# Substitutions in an antibody Fv designed against coiled-coil-helix-coiled-coil-helix domain-containing protein 7

The target is coiled-coil-helix-coiled-coil-helix domain-containing protein 7 from *Ciona intestinalis*.

Target sequence: MAGKKTTNYFNRDVNPCVEEQKESIACLEGNNYKKDKCNIPFANYQECVGFWKNVSRKRNQQGIQPAIPTLSEQEQIKRFLGDKLPYIALSDS

Starting Fv, numbered sequentially along each chain: VH: EVQLVESGGGLVQPGGSLRLSCAASGFTSTNNITHWVRQAPGKGLEWVAYIWTGVGLTDYADSVKGRFTISADTSKNTAYLQMNSLRAEDTAVYYCSRREFKNPPYDYDDYWGQGTLVTVSS VL: DIQMTQSPSSLSASVGDRVTITCRASQAIDDLVAWYQQKPGKAPKLLIYAASKLASGVPSRFSGSGSGTDFTLTISSLQPEDFATYYCQSDYRPGTFGQGTKVEIK

Modelled complex:
């Protein structure tokens, strides 16, 4: 029986903000898709995206591969910054 | 072998400027954290600033924010500390220290230069 | 900034003694603590990082423990070369140091 081929687009190797994105979606689903009830998770996701885009841009400029940091590098950066991280990092589910 | 050498220290009047250099040799990694740490005569260690070159992050101790700027030139494997508006309390030996990551994200080796003396006195 | 408070500020000990130095962070910093040894006229030397990991080339008589806010450096059997000043440092963002602990020969 051929199973449906699934692509894992929710992988931090491709999207460092995957859990933060999931939280935004979960908020919309839990609030009848009323955006004004979800400002906090939206803002958090936007800050996450902005942060990792800036890191990736600087890595590209320096010739560092991969431009999106690996999972272990992401954890290193998040642990080092602590509460200076400009968003609230969510645990993988 | 690996080596860090600080330079640029000296005697300067209050309100003056100096630029410190931390030249690294024998290192092959471009993902490192370079710290400047100072030690006033007879006193303990005081962290001053860092630059994380592989990531592009910097930060400063509150005592030097707005007056000091840390930078790096990866092509020369050298970090710099530009010190402006110097005060007597900035008098210290300034060390550069370099963290080289092994087995990211958690393991590292730490390397230190010999220090360079900055004296701020009228 | 995180404040790191070391205790004691100094101690006297004999060769062979077990020595314990403590460090308290002003807020929780997970295991992000490093310990350094410094001898007069020399740069600091890393002993312990990540609260308990031994740095390269450091003798096994040095150990570290703790997480959160309370951290300990232990020298299980003090040797003549261990008389020095010891510093803890937060590796949590700004990298602040404790005020130091001087270990002297009794």
């Amino acid at each position: 029986m051929a199973g449906k081929k699934t692509t894992n687009y929710f992988n931090r190797d491709v999207n460092p903000c995957v859990e933060e994105q999931k939280e935004s979606i979960a908020c919309l689903e839990g609030n009848n898709y009323k955006k004004d009830k979800c400002n906090i998770p939206f803002a958090n996701y936007q800050e996450c995206v902005g942060f990792w885009k800036n890191v990736s841009r600087k890595r590209n400029q320096q010739g560092i591969q991969p431009a999106i940091p690996t999972l272990s590098e992401q954890e290193q950066i998040k642990r080092f910054l602590g509460d200076k991280l400009p968003y609230i990092a969510l645990s993988d589910s | 072998e690996v080596q860090l050498v600080e330079s640029g220290g000296g005697l300067v009047q209050p309100g003056g400027s100096l630029r410190l250099s931390c030249a690294a040799s024998g290192f092959t990694s471009t993902n490192n954290i370079t710290h400047w740490v100072r030690q006033a005569p007879g006193k303990g260690l005081e962290w001053v600033a860092y630059i994380w070159t592989g990531v592009g992050l910097t930060d400063y101790a509150d005592s030097v924010k707005g007056r000091f700027t840390i930078s790096a030139d990866t092509s020369k494997n050298t970090a710099y500390l530009q010190m402006n508006s110097l005060r007597a309390e900035d008098t210290a030996v300034y060390y550069c220290s370099r963290r080289e990551f092994k087995n990211p994200p958690y393991d590292y080796d730490d390397y230190w230069g010999q220090g360079t003396l900055v004296t701020v006195s009228s | 900034d995180i404040q790191m408070t070391q205790s004691p500020s100094s101690l006297s000990a004999s060769v062979g003694d077990r020595v314990t130095i403590t460090c308290r962070a002003s807020q929780a910093i997970d295991d992000l603590v490093a310990w350094y040894q410094q001898k007069p006229g020399k740069a600091p030397k890393l002993l312990i990082y990540a609260a308990s990991k031994l740095a390269s080339g450091v003798p096994s008589r040095f150990s570290g423990s703790g997480s959160g806010t309370d951290f300990t450096l232990t020298i299980s059997s003090l040797q003549p070369e261990d008389f020095a000043t010891y510093y803890c440092q937060s590796d949590y963002r700004p990298g602040t140091f404790g005020q130091g602990t001087k270990v002297e020969i009794k």

All structures and effects described here are computational predictions, and none has been tested experimentally.

## Heavy Gly54Trp/Asp59Trp

Predicted binding after heavy Gly54Trp/Asp59Trp is greatly reduced relative to the starting design, the initial reference. Heavy Gly54 lies at the edge of target Arg59, Gln62 and Ile64, while heavy Asp59 forms a salt bridge with target Lys84. The variant cannot be placed reliably. Crowding, the lost charge or both may be responsible.

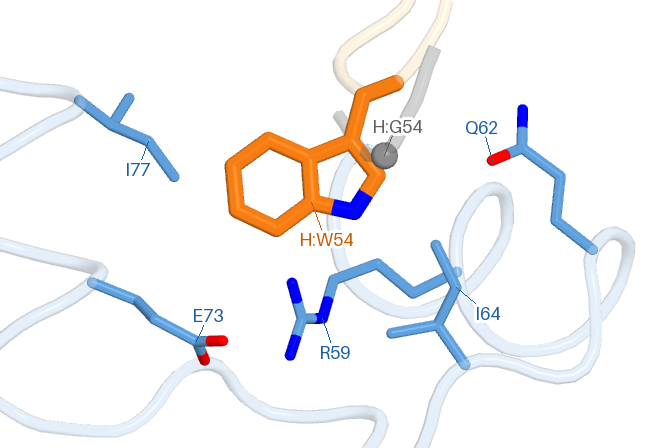
Heavy Gly54Trp, with the old residue gray, the new one orange, and target Arg59, Gln62, Ile64, Glu73 and Ile77 blue. These views use one predicted model apiece and draw its polar contacts as dashes; the text goes by what most predictions agree on, which may be fewer bonds.

## Heavy Trp52Phe

Modelling suggests that heavy Trp52Phe hinders recognition of the target. In the reference, this CDR-H2 tryptophan rests against target Gln76, Ile77 and Phe80. The variant's binding geometry is uncertain, but the smaller ring probably cannot cover the same stretch of helix.

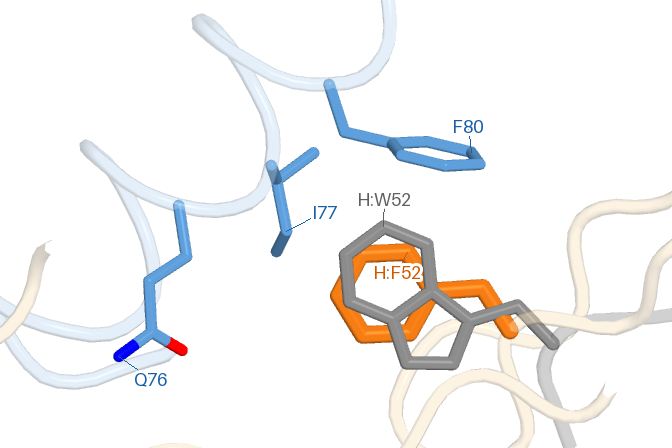
Heavy Trp52Phe with target Gln76, Ile77 and Phe80.

## Light Arg93Pro

Light Arg93Pro is classified as roughly neutral for predicted affinity and is not retained. The CDR-L3 arginine contacts target Asp83 and Lys84, forming a salt bridge with the former. Proline instead meets target Phe80 and Leu81. Light Tyr92 gains a hydrogen bond to target Asp83, while heavy Pro105 leaves target Ser72, so gains and losses may cancel.

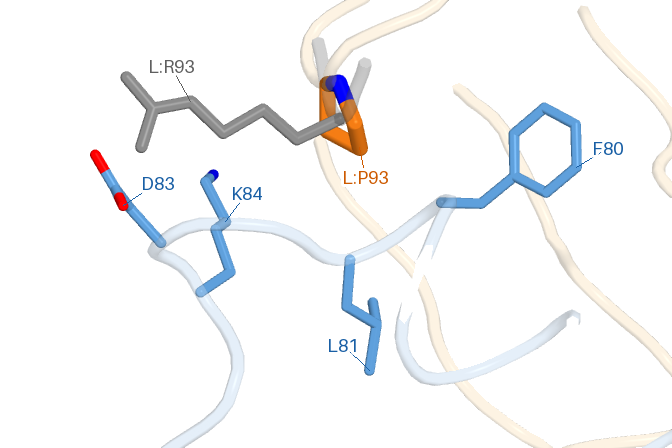
Light Arg93Pro with target Phe80, Leu81, Asp83 and Lys84.

## Heavy Tyr50Thr/Asp59Glu

The heavy Tyr50Thr/Asp59Glu variant shows sharply reduced predicted binding, and no dependable complex emerges. Threonine removes a CDR-H2 ring that lies against target Phe80. Glutamate keeps the charge that pairs with target Lys84 but extends its reach. Lost aromatic packing is a plausible cause, although the two effects are not separated.

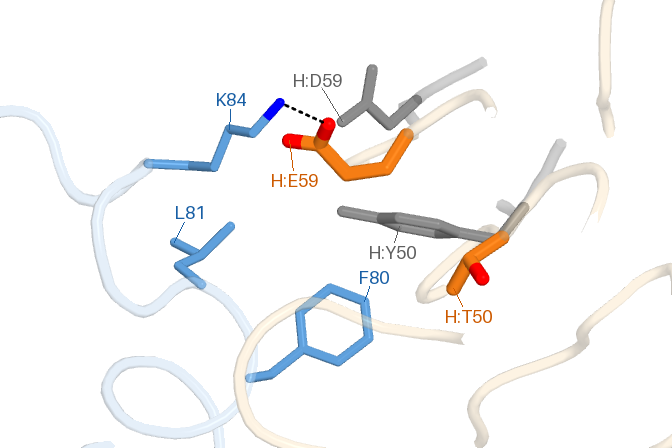
Heavy Tyr50Thr/Asp59Glu with target Phe80, Leu81 and Lys84.

## Heavy Tyr50Met/light Asp91Gly

Grafting heavy Tyr50Met/light Asp91Gly onto the reference loosens its predicted grip. Target Phe80 originally sits against heavy Tyr50 and only grazes light Asp91; the new contacts are uncertain. Flexible methionine may replace a flat ring poorly, and glycine may make CDR-L3 more mobile.

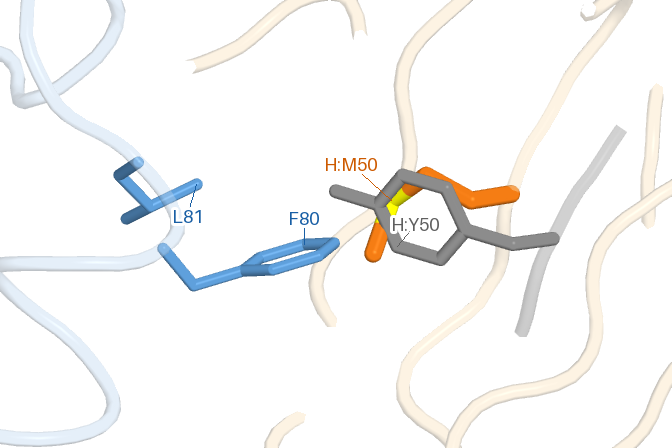
Heavy Tyr50Met with target Phe80 and Leu81.

## Heavy Thr53Ile

Predicted binding after heavy Thr53Ile is essentially unchanged, and the reference stands. Both side chains only brush target Gln62, suggesting that the threonine hydroxyl contributes little. Heavy Pro105 loses contact with target Ser72 without evident cost.

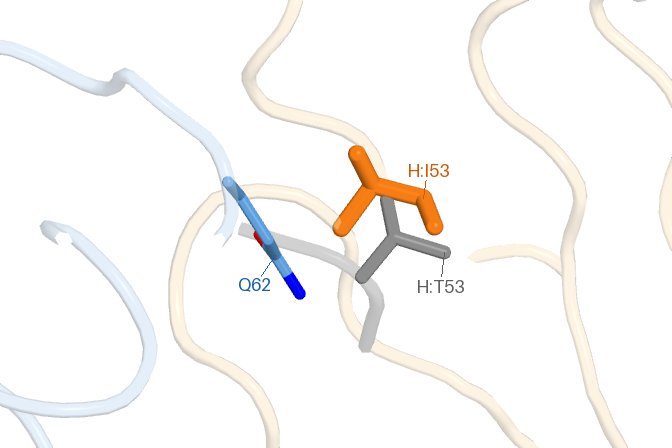
Heavy Thr53Ile with target Gln62.

## Heavy Thr53Tyr

Modelling suggests that heavy Thr53Tyr has little effect on recognition, so threonine stays. The ring turns a marginal contact with target Gln62 into steady packing, but leaning on a flexible polar side chain may offer little reward.

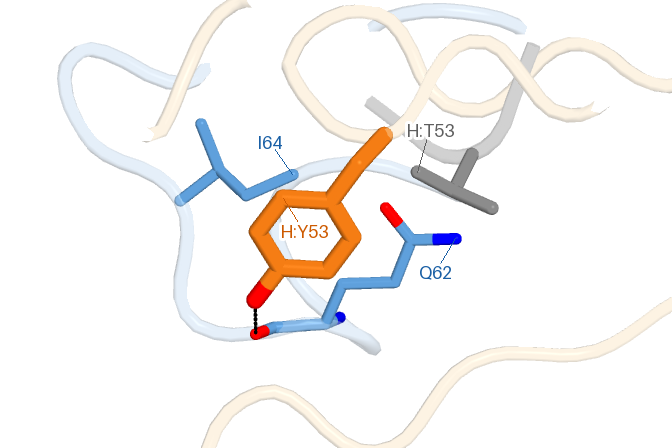
Heavy Thr53Tyr with target Gln62 and Ile64.

## Heavy Asn31Lys/light Asp31Tyr

Heavy Asn31Lys/light Asp31Tyr is predicted to be strongly affinity-reducing. Heavy Asn31 in CDR-H1 scarcely reaches target Glu73, whereas light Asp31 in CDR-L1 forms a salt bridge with target Arg79. Neutral tyrosine cannot preserve that pairing, which may explain the decline. The variant lacks a reliable structure, however, and the lysine could also contribute.

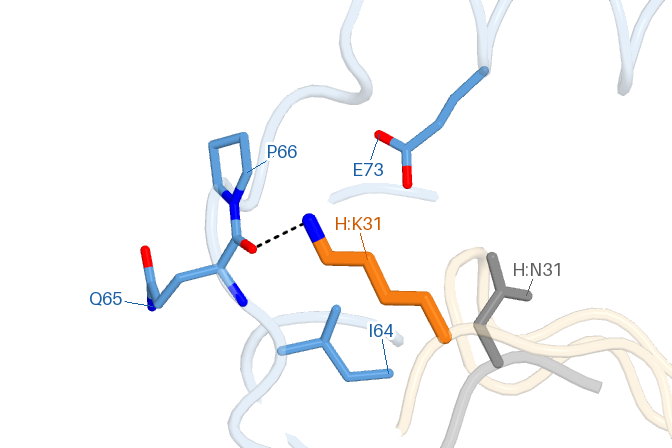
Heavy Asn31Lys with target Ile64, Gln65, Pro66 and Glu73.

## Heavy Gly56Trp/light Asp91Met

The heavy Gly56Trp/light Asp91Met variant shows reduced computed binding. In the reference, heavy Gly56 makes a backbone hydrogen bond to target Lys58, and light Asp91 skims target Phe80. The new arrangement is unresolved. Tryptophan may distort a turn suited to glycine, though an effect of methionine cannot be excluded.

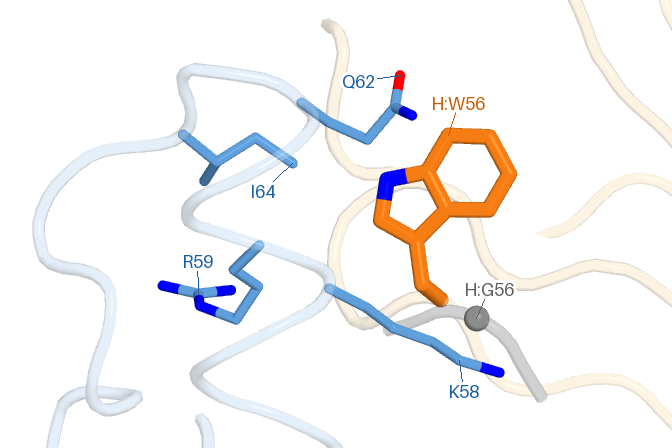
Heavy Gly56Trp with target Lys58, Arg59, Gln62 and Ile64.

## Heavy Gly54Ser

Introducing heavy Gly54Ser greatly tightens the predicted grip, and this variant becomes the reference. Serine keeps glycine's glancing contacts with target Arg59, Gln62 and Ile64 and adds similar ones with target Val55 and Lys58. In CDR-H3, heavy Pro105 gains packing against target Glu73, and heavy Tyr106 against target Ser72. Backbone hydrogen bonds from heavy Gly56 to target Lys58 and from heavy Pro105 to target Gln76 disappear. Serine's own contacts hardly explain the gain; the loops may settle differently.

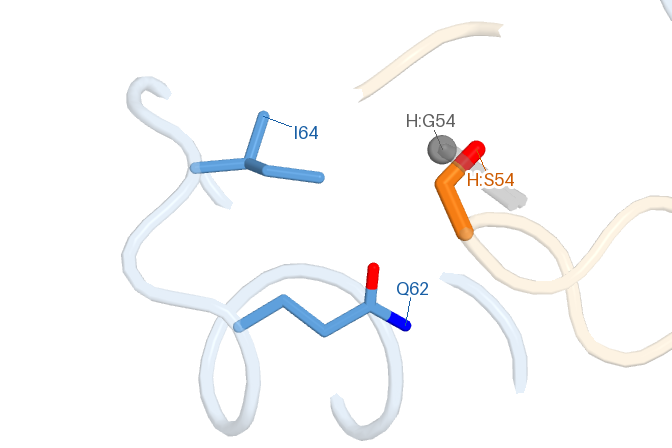
Heavy Gly54Ser with target Gln62 and Ile64.

## Heavy Tyr50Gly

Predicted binding after heavy Tyr50Gly is greatly reduced. Glycine offers nothing in place of the ring's contact with target Phe80, and light Tyr92 and Arg93 lose hydrogen bonds to the target backbone. Heavy Phe101 now meets target Phe80, but this and other new contacts apparently fail to compensate.

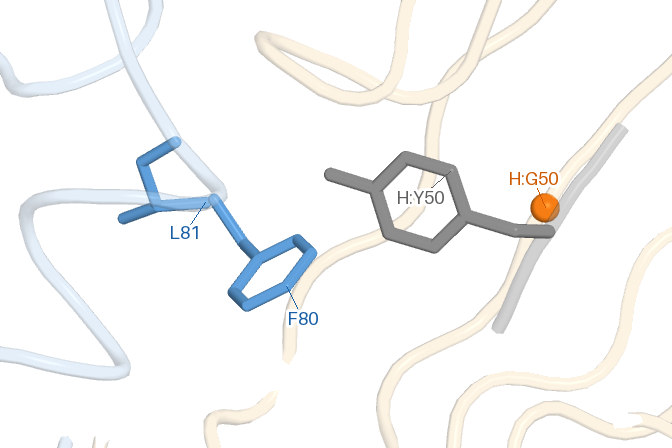
Heavy Tyr50Gly with target Phe80 and Leu81.

## Heavy Tyr50Asn

Modelling suggests that heavy Tyr50Asn severely hinders recognition. Asparagine makes no stable target contact, and heavy Ile33 also releases target Phe80, although heavy Phe101 and light Asp91 now touch it. Together with the threonine, methionine and glycine variants, this suggests that heavy position 50 needs a broad aromatic face.

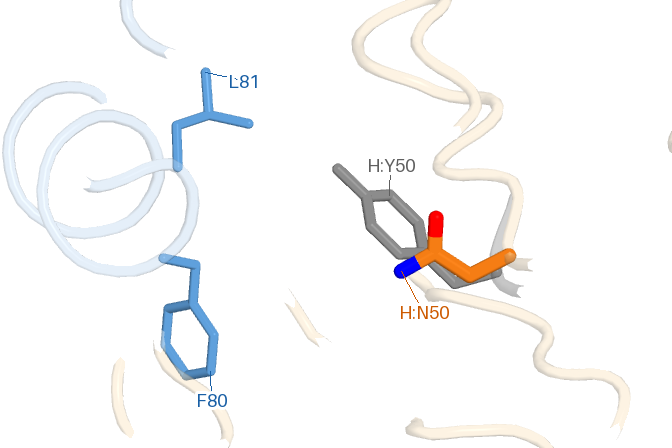
Heavy Tyr50Asn with target Phe80 and Leu81.

## Heavy Ser54Arg

Heavy Ser54Arg is classified as strongly affinity-reducing in the predictions. Where serine makes only glancing contacts, arginine packs against target Ile64, pairs with target Glu73 and forms a backbone hydrogen bond to target Arg59. It also brings positive charge close to that arginine. Heavy Thr30 loses target Ile64, and heavy Pro105 loses target Ser72 and Glu73. Bulk and repulsion plausibly outweigh the new salt bridge.

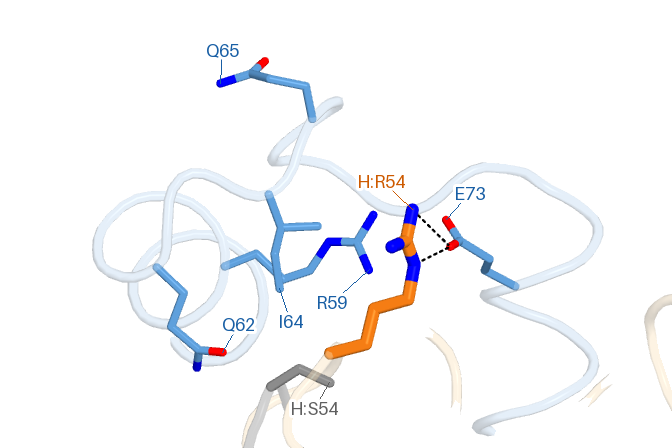
Heavy Ser54Arg with target Arg59, Gln62, Ile64, Gln65 and Glu73.

## Heavy Asn31Asp/Asn103Tyr

The heavy Asn31Asp/Asn103Tyr variant shows much weaker predicted binding. Heavy position 31 remains at the fringe of target Gln76, and heavy position 103 has no persistent target contact in either form. Heavy Tyr106 gains packing against target Glu75. These contacts do not explain the decline.

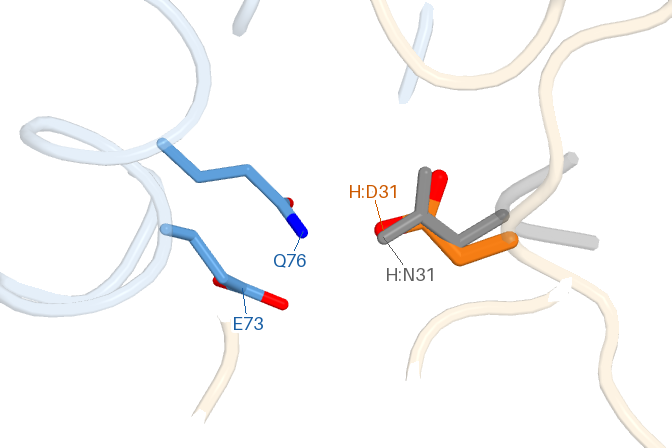
Heavy Asn31Asp with target Glu73 and Gln76.

## Heavy Lys102Gly/light Tyr92Arg

Grafting heavy Lys102Gly/light Tyr92Arg onto the reference improves its predicted grip, and both substitutions are carried forward. Light Arg92 keeps tyrosine's packing against target Gly82 but hydrogen-bonds to the backbone of target Arg79 instead of Asp83. Light Arg93 gains packing against target Phe80. Arginine may suit the carbonyls exposed at this helix end. Heavy position 102 makes no lasting target contact before or after, yet could contribute through charge or loop flexibility.

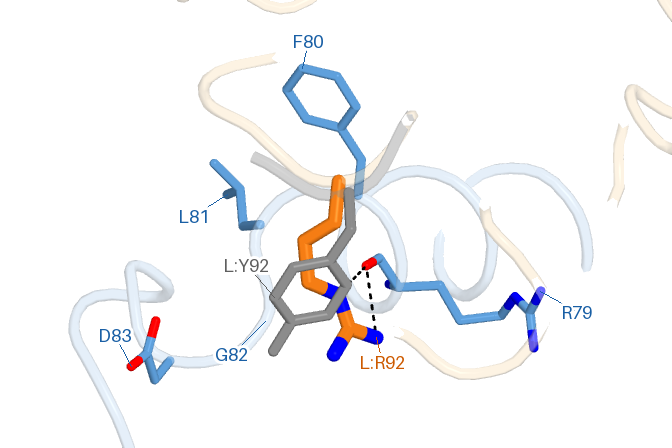
Light Tyr92Arg with target Arg79, Phe80, Leu81, Gly82 and Asp83.

## Heavy Pro104Glu/light Arg93Pro

Predicted binding after heavy Pro104Glu/light Arg93Pro falls steeply. Light Pro93 keeps packing against target Phe80, Leu81 and Lys84 and removes a like charge near the lysine, but lacks arginine's main-chain hydrogen bond with target Phe80. Heavy Glu104 gives up a faint contact with target Ser72, and neighbouring heavy Pro105 loses target Ser72, Glu73 and Gln76. A loosened CDR-H3 is plausible, since light Arg93Pro alone is about neutral, although that result comes from an earlier reference.

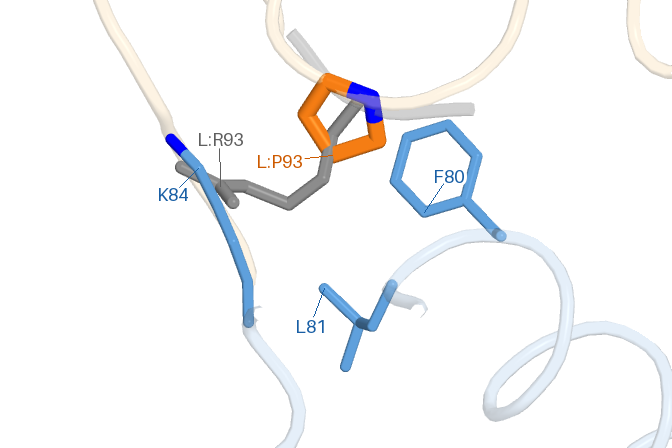
Light Arg93Pro with target Phe80, Leu81 and Lys84.

## Heavy Tyr106Asp/light Asp91Glu

Heavy Tyr106Asp/light Asp91Glu is predicted to be roughly affinity-neutral and is not adopted. Heavy Asp106 loses tyrosine's contact with target Ser72, while light Glu91, like aspartate, only grazes target Phe80. The tyrosine contact appears dispensable, unless the substitutions offset each other.

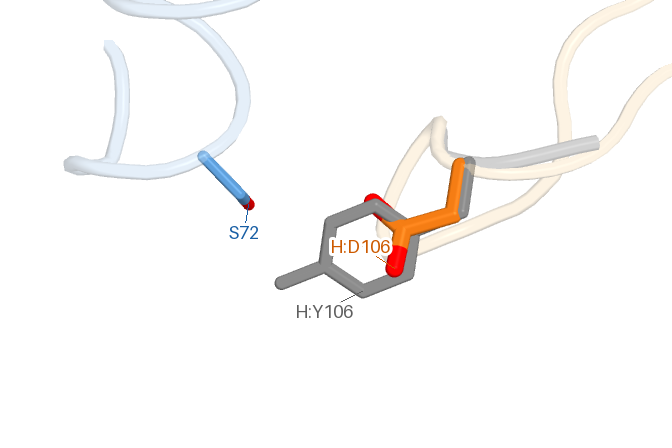
Heavy Tyr106Asp with target Ser72.

## Heavy Gly54Ser/Lys102Gly with light Tyr92Arg

The best design overall combines heavy Gly54Ser/Lys102Gly with light Tyr92Arg. Its predicted binding is far better than that of the starting Fv, and its interface is modelled with confidence.

Final sequence: VH: EVQLVESGGGLVQPGGSLRLSCAASGFTSTNNITHWVRQAPGKGLEWVAYIWTSVGLTDYADSVKGRFTISADTSKNTAYLQMNSLRAEDTAVYYCSRREFGNPPYDYDDYWGQGTLVTVSS VL: DIQMTQSPSSLSASVGDRVTITCRASQAIDDLVAWYQQKPGKAPKLLIYAASKLASGVPSRFSGSGSGTDFTLTISSLQPEDFATYYCQSDRRPGTFGQGTKVEIK

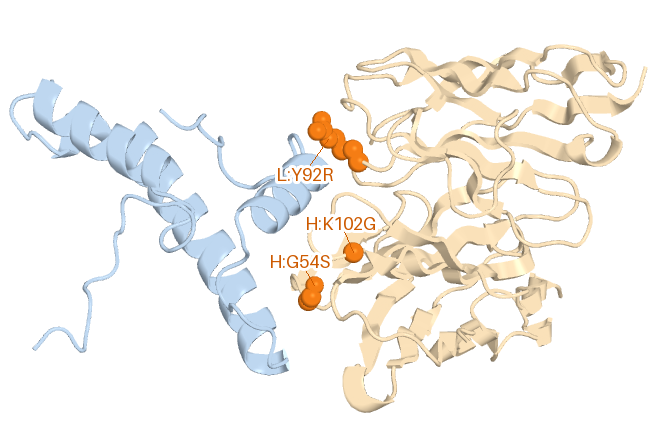
The final complex, with the target pale blue, the binder pale orange and side chains that differ from the start as orange spheres.

The predictions favor an aromatic and hydrophobic surface against the target helix spanning Ser72 to Leu81. Heavy Tyr50 and Trp52, joined by heavy Ile33, meet target Phe80, while heavy Val55 and Leu57 cover target Ile77 and Leu81. Heavy Phe101 and Pro105 rest against target Gln76. Acidic light Asp30 and Asp31 pair with target Arg79, and light Arg92 and Arg93 hydrogen-bond to the target backbone near the helix end.

Small, polar serine is the preferred residue among those tried at heavy position 54, whereas heavy position 53 tolerates larger side chains. The predictions argue against shrinking heavy Tyr50 or Trp52 and against bulky or positively charged residues at heavy position 54. Paired substitutions suggest, less directly, preserving light Asp31 and heavy Asn31, Gly56, Asp59 and Pro104.